A glycine at the end of a helix sat at the heart of this site, its bare backbone open to both packing and hydrogen bonding. It belonged to the target, a carboxymuconolactone decarboxylase-like domain-containing protein from Actinomycetes.

Target sequence: MRSPEDVERGRARFAEIMSFPAPTSDVPFVRDGVVASVFGDLWTRDGLSDRDRRLISITCACQSAVPGAIEQHLRAALGSGDLSMAELQEFLLHFAYYAGWPRASQVHQILTALAAELGPETEAPA

The binder was a 123-residue nanobody, which began as: QVQLQESGGGLVQAGDSLRLSCAASGRPSIPLALGWFRQAPGKEREFVAASFLSTYYADSVKGRFTISRNNAKNTVYLQMNSLKPEDTAVYYCVAAKGLKALLSKYDDDSGYWGQGTQVTVSS

Co-folded model of the target and the binder:
């Protein structure tokens, strides 16, 4: 069971990396695994930059073909400012050559939707 | 370079609402995360809310404040409802390359900052 301090460190890092609040579950997979260990221990290490770690995580999500995970990680990479749309388009092309074009086409559709979100929005209601 | 101009501050009573606006101008080469920080007298500057491809709120304002933006006008808004005396502060508009810089409690000059607008909430 991870300490409350380890969990709090993971929550802070999760917000920085994923750009939304960390889950608040007591299930060991979530509390001790995702929050404390992945974000508290792994994402606080010096050995790779945040940008490099994102590319690894994105590749794993794309290879697993889970659309929600793919979208979540791509959105976080763009939203954090760690990767640009241009860089993610280059990633997509690279991924297609190594993982195949049918799988990459799914990723392409998700990236296209995110690129559309970067366009103009209407003024917020008063 | 990006210039930020805040507006909408003022003096209100507890329970009132205010809407802050911040217009970004200049020649940004990429879309920017836009957000708000505030600083009460004698306290450190603190994060309030930010918007890019997602939104994030400080716990102290969640449920009461709503951030929104109009990318065509390069403008971000902060709707502040149910205002409390502890919301009294100078509110600064900020722009950065992404949300991570705003959320990491980073305190350097990596972003662009407005001059601030005073919000005063009397009891």
């Amino acid at each position: 069971m991870r300490s409350p301090e380890d969990v709090e460190r993971g929550r802070a890092r999760f917000a920085e990396i994923m750009s939304f609040p960390a889950p608040t579950s007591d299930v060991p997979f979530v509390r001790d695994g995702v929050v404390a260990s992945v974000f508290g221990d792994l994402w606080t290490r010096d050995g790779l930059s945040d940008r490099d770690r994102r590319l690894i995580s994105i590749t794993c999500a794309c290879q697993s073909a889970v659309p929600g995970a793919i979208e979540q990680h791509l959105r976080a990479a763009l939203g954090s400012g760690d990767l640009s749309m241009a860089e993610l388009q280059e990633f997509l092309l690279h991924f297609a050559y190594y993982a195949g074009w049918p799988r990459a086409s799914q990723v392409h559709q998700i990236l296209t939707a995110l690129a559309a979100e970067l366009g103009p929005e209407t003024e917020a209601p008063a | 370079q990006v210039q930020l101009q805040e507006s909408g501050g003022g003096l209100v009573q507890a329970g009132d609402s205010l809407r802050l606006s911040c217009a970004a101008s200049g020649r940004p080469s990429i879309p920017l995360a836009l957000g708000w920080f505030r600083q009460a007298p004698g306290k450190e500057r603190e994060f309030v809310a930010a918007s890019f491809l997602s939104t994030y709120y400080a716990d102290s304002v969640k449920g009461r404040f709503t951030i929104s933006r109009n990318n065509a006008k390069n403008t971000v808004y902060l709707q502040m409802n149910s205002l409390k005396p502890e919301d009294t502060a100078v509110y600064y508009c900020v722009a950065a390359k992404g949300l991570k810089a705003l959320l990491s409690k980073y305190d350097d000059d990596s972003g662009y900052w407005g001059q601030g607008t005073q919000v005063t909430v009397s009891s």

All structures and outcomes here reflect a computational model's view of the interface, not laboratory measurements. Residues are numbered sequentially along each chain, not by an antibody scheme. Each variant was compared with the parent sequence, the best design up to that point, and only improvements were carried forward.

## Variant 1: G98L

G98L replaced a CDR3 glycine that grazed the target's Gly79, Ser80 and Gly81. Introducing it sharply lowered predicted affinity. No reliable pose emerged, suggesting that leucine had no room against this stretch of backbone.

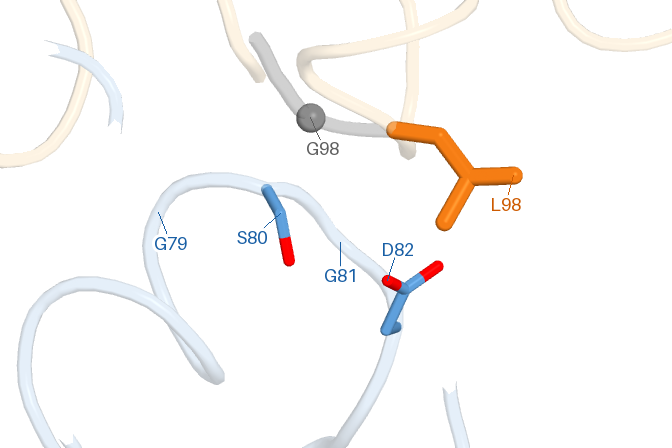
G98L laid onto the parent's pose, with the old residue gray, the new one orange and target residues Gly79 to Asp82 blue. Throughout, dashed lines are the polar contacts of just the one model drawn; only those that persist from model to model count as bonds in the text.

## Variant 2: L99I

L99I altered a CDR3 leucine that touched the target's Ser19 and Gly79 and shared a backbone hydrogen bond with the latter. The modelled interaction was about as strong as before, so the parent sequence stayed. Isoleucine touched and backbone-bonded both Gly79 and Ser80, while the binder's Tyr56 left Ala15, Phe20 and Pro21 for Ser19, perhaps an even trade.

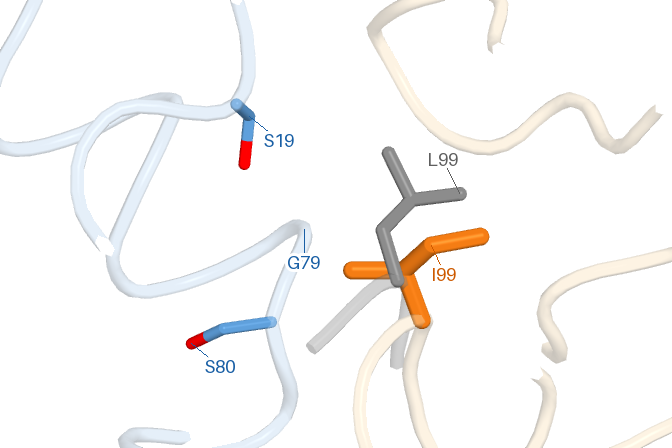
L99I beside target Ser19, Gly79 and Ser80.

## Variant 3: Y56M

Y56M changed the CDR2 tyrosine lying against the target's Ala15, Phe20 and Pro21. It was predicted to be beneficial for binding, and was kept. Methionine met the same residues in a shifted pose, so its flexibility may have let the binder settle better.

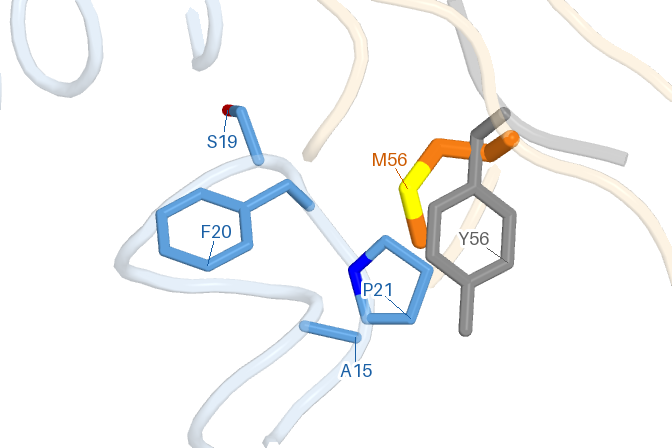
Y56M with target Ala15, Ser19, Phe20 and Pro21.

## Variant 4: G98R

G98R put arginine where glycine had skimmed the target's Gly79 to Gly81. This was a large downgrade to predicted binding. The complex had no dependable structure, probably because a flexible, charged side chain was also too bulky.

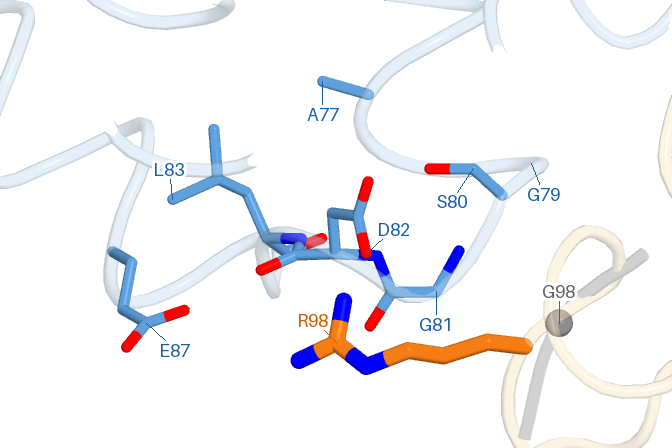
G98R laid onto the parent's pose, near target Ala77, Gly79 to Leu83 and Glu87.

## Variant 5: L53M and S104K

L53M changed a CDR2 leucine that contacted the target's Leu78 and Leu118 and bonded through its backbone to Arg75. S104K replaced a CDR3 serine just reaching the target's Glu16. Against the parent sequence, the pair raised predicted affinity, and both were adopted. Met53 added contacts with Gly79 and Glu117, whereas Lys104 found no steady partner. Better packing by methionine is plausible, but neither mutation was tested alone.

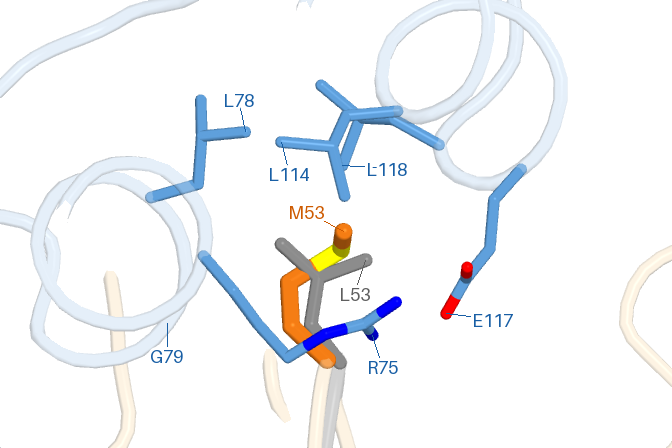
L53M among target Arg75, Leu78, Gly79, Leu114, Glu117 and Leu118.

## Variant 6: M53V and L99N

M53V shortened the side chain spanning the target's Leu78, Gly79, Glu117 and Leu118, and L99N made a Gly79 contact polar. Introducing them greatly lowered expected affinity. No convincing pose remained, possibly because too much nonpolar packing was lost.

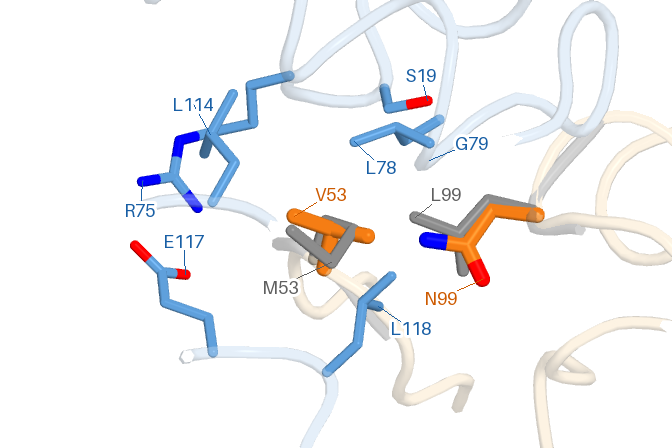
M53V and L99N with target residues including Ser19, Leu78, Gly79 and Leu118.

## Variant 7: M56L and G98L

M56L altered the contact with the target's Phe20 and Pro21, while G98L enlarged the residue beside Gly79 to Gly81. With these mutations, the modelled interaction was severely undermined. The binder could not be placed reliably, but G98L alone had done that, so little was learned about Leu56.

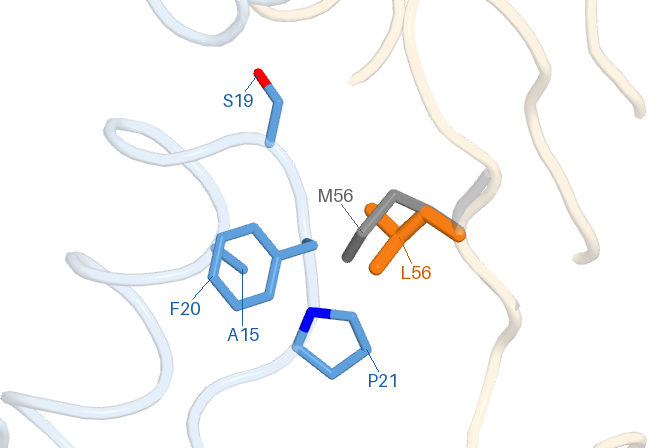
M56L laid onto the parent's pose, near target Ala15 and Ser19 to Pro21.

## Variant 8: P31K and L99I

P31K replaced a CDR1 proline resting on the target's Leu118, and L99I changed the leucine on Gly79. Together they were predicted to benefit binding, and both were retained. Lys31 still touched Leu118 and added a hydrogen bond to the backbone of Pro120, while Ile99 kept the backbone bond to Gly79. The earlier neutrality of L99I points toward lysine, although that was in a different parent sequence.

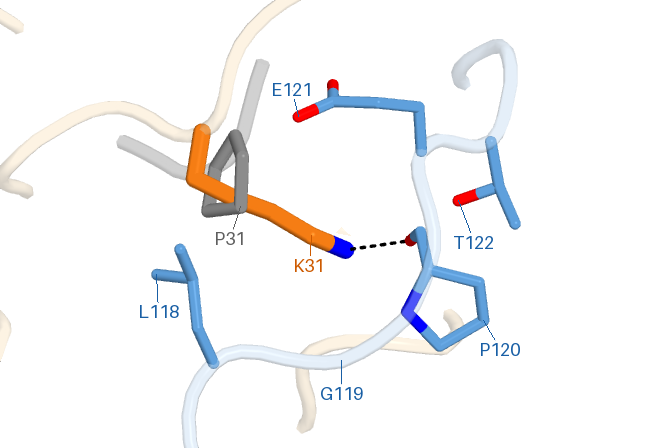
P31K alongside target Leu118 to Thr122.

## Variant 9: G98Y

G98Y set an aromatic ring where glycine had brushed the target's Gly79 to Gly81. It amounted to a major downgrade in computed binding. No trustworthy pose was found, again consistent with crowding.

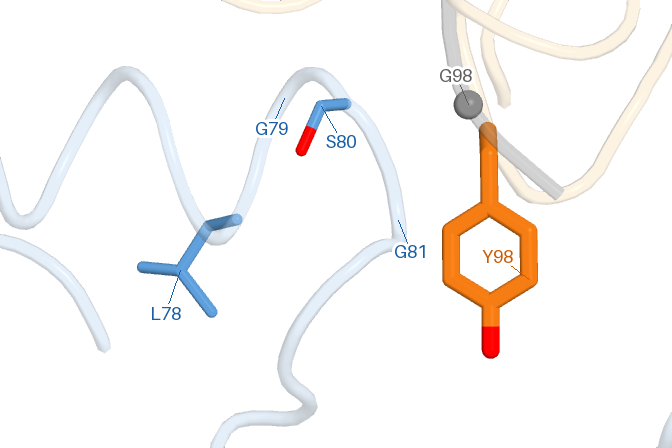
G98Y beside target Leu78 to Gly81.

## Variant 10: F52L

F52L trimmed a CDR2 phenylalanine touching the target's Leu78, Gly79 and Leu118. Relative to the parent sequence, it raised predicted affinity and was carried forward. Leu52 touched only Gly79, but Met53 gained packing against the target's Arg75 and Leu114, and the Lys31 backbone bonded to Glu121. Removing the ring may have let these other binder residues fit more closely.

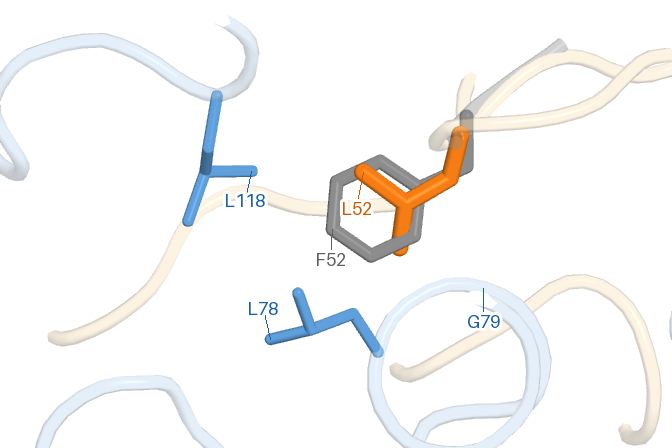
F52L with target Leu78, Gly79 and Leu118.

## Variant 11: K31L

K31L removed the lysine that touched the target's Leu118 and hydrogen-bonded to Pro120 and Glu121. Introducing it lowered predicted affinity. Leucine preserved the packing but neither bond, suggesting that those polar links mattered.

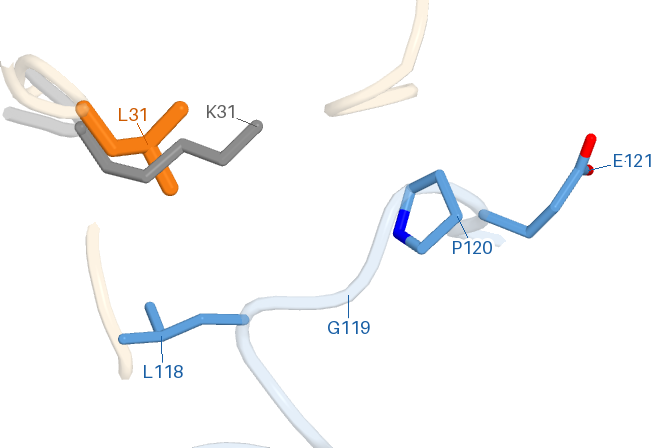
K31L alongside target Leu118 to Glu121.

## Variant 12: I99V and K100D

I99V shortened the residue on the target's Gly79. K100D reversed the charge of a CDR3 lysine that formed salt bridges with the target's Asp50 and Asp82, touched Glu16 and Ser80, and lay near Arg54. The pair badly undermined the computed interaction. No credible pose survived; repulsion among aspartates is a likely cause, though valine may have contributed.

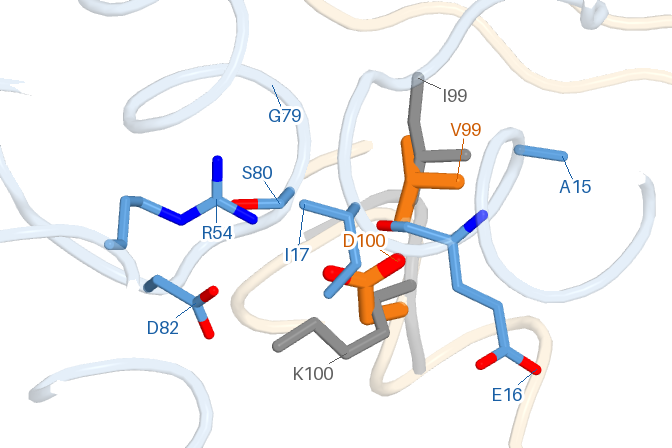
I99V and K100D laid onto the parent's pose, near target Glu16, Arg54, Gly79, Ser80 and Asp82.

## Variant 13: K31P and L103T

K31P restored proline at the contact with the target's Leu118, Pro120 and Glu121, and L103T replaced a CDR3 leucine against Ala15 and Glu16. They were predicted to be highly detrimental to binding. Pro31 kept only Leu118, and Thr103 had no lasting contact. Both losses may have counted, outweighing a new salt bridge from the binder's Lys104 to Glu16.

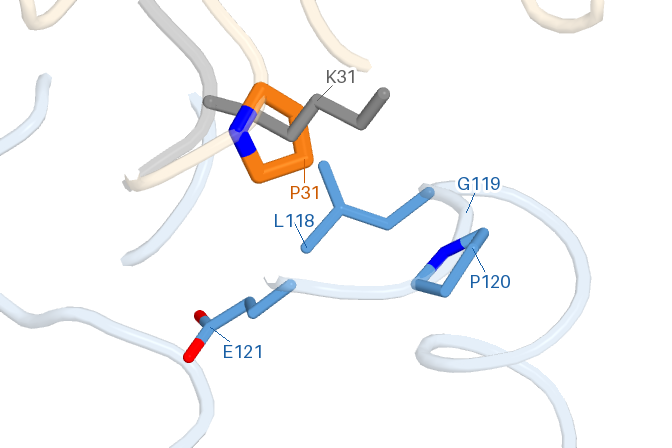
K31P alongside target Leu118 to Glu121.

## Variant 14: L52M and K100M

L52M changed the leucine on the target's Gly79, while K100M removed the charge paired with Asp50 and Asp82. The result was a steep downgrade to expected binding. The binder's placement became uncertain, plausibly because methionine cannot form salt bridges, although the two effects were not separated.

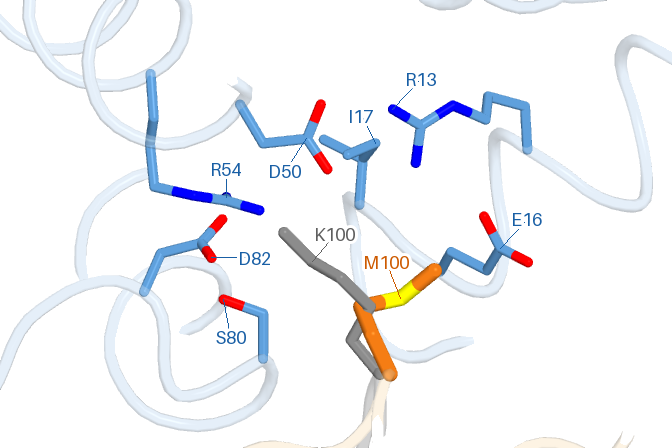
K100M laid onto the parent's pose, near target Glu16, Asp50, Arg54, Ser80 and Asp82.

## Variant 15: S29F and T55S

S29F changed a CDR1 serine at the edge of the target's Glu121 and Thr122, and T55S a CDR2 threonine grazing Ser19 and Phe20. Predicted affinity stayed near baseline, and neither was kept. Phe29 found no stable partner, and Ser55 remained peripheral. Lys31 lost its hydrogen bonds, perhaps offset by the binder's Asp59 and Lys62 reaching the target's Arg11 and Pro21, respectively.

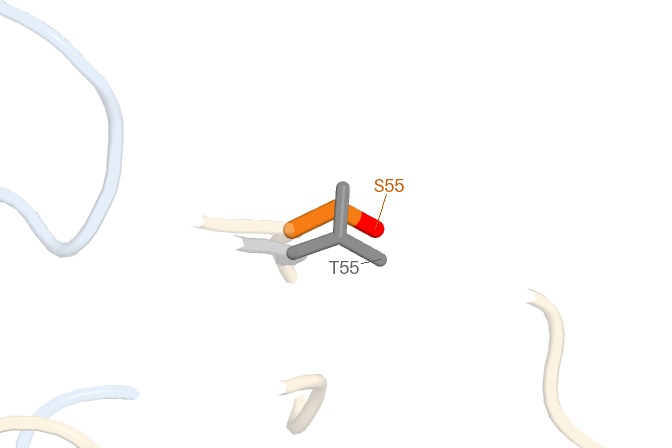
T55S, with no target residue close enough to draw.

## Variant 16: I30S and G98Q

I30S replaced a CDR1 isoleucine lightly touching the target's Ser84 and Glu121, and G98Q the glycine beside Gly79 to Gly81. Introducing both markedly lowered modelled affinity. As with every other replacement of Gly98, no reliable pose appeared, making glutamine the likelier cause.

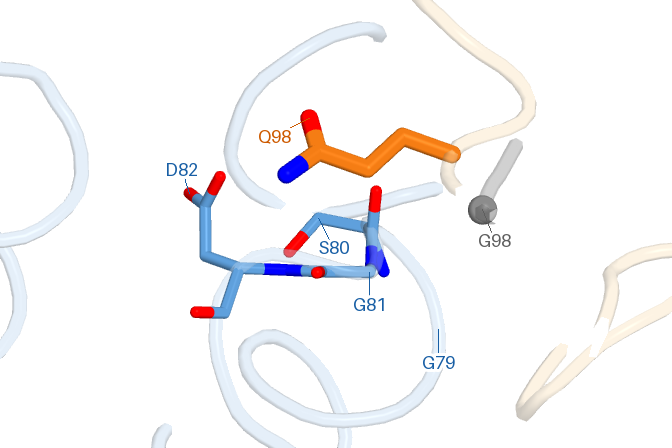
G98Q laid onto the parent's pose, near target Gly79 to Asp82.

## Variant 17: T55V

T55V swapped a hydroxyl for a methyl group at the fringe of the target's Ser19 and Phe20. The predicted interaction was essentially undisturbed, and threonine stayed. Valine only brushed those residues and Pro21, probably too lightly to matter.

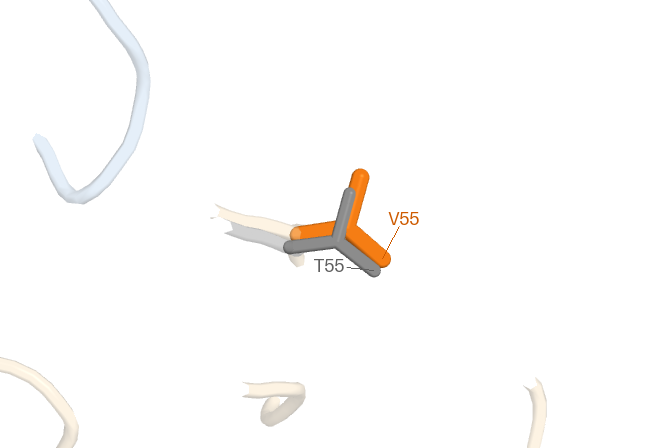
T55V, with no target residue near enough to show.

## Variant 18: M53L and I99L

M53L restored leucine at the contact with the target's Arg75, Leu78, Leu114, Glu117 and Leu118, and I99L did so at Gly79. The pair was predicted to be detrimental to binding. Leu99 made the same contacts, but Leu53 lost packing against Arg75 and Leu114, and the binder's Lys31 lost its bond to Glu121. Methionine's longer reach may explain the difference, though it was not isolated.

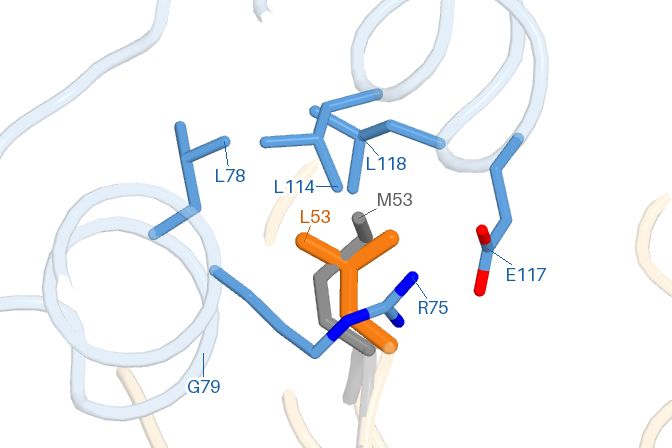
M53L among target Arg75, Leu78, Gly79, Leu114, Glu117 and Leu118.

## The resulting design

Variant 10 was the best overall, carrying P31K, F52L, L53M, Y56M, L99I and S104K. It was predicted to bind far better than the starting nanobody, with a confidently modelled interface.

Final sequence: QVQLQESGGGLVQAGDSLRLSCAASGRPSIKLALGWFRQAPGKEREFVAASLMSTMYADSVKGRFTISRNNAKNTVYLQMNSLKPEDTAVYYCVAAKGIKALLKKYDDDSGYWGQGTQVTVSS

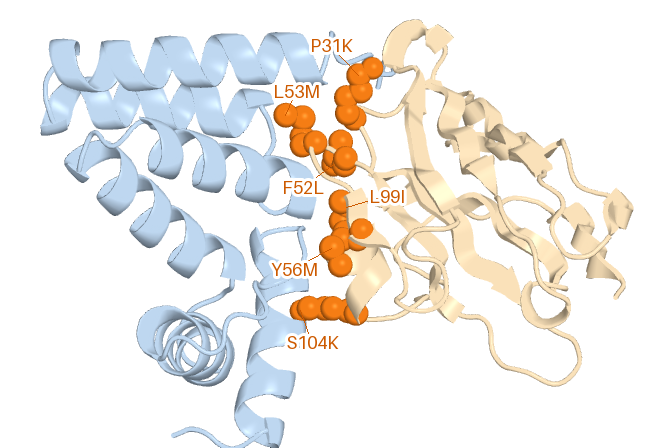
The final complex, with the target pale blue, the binder pale orange and side chains that differ from the start as orange spheres.

## What this target wants

At the centre, the predictions favored a close approach to the target's Gly79, with glycine at binder position 98, a backbone hydrogen bond from Ile99, and leucine over phenylalanine at 52. Flexible nonpolar side chains suited the flanks: Met53 lay among the target's Leu78, Leu114 and Leu118, and Met56 against Ala15, Phe20 and Pro21. The binder's Leu103 added packing against Ala15 and Glu16.

Two binder lysines supplied the favored polar contacts, Lys100 pairing with Asp50 and Asp82, and Lys31 bonding to the loop at Pro120 and Glu121. Positions 29 and 55 tolerated the changes tried, without gain. The predictions argued against a bulky residue at 98 or giving up the hydrogen bonds at 31. On the evidence of paired mutations only, they also disfavored losing the positive charge at 100, shortening Met53, or making 99 or 103 polar.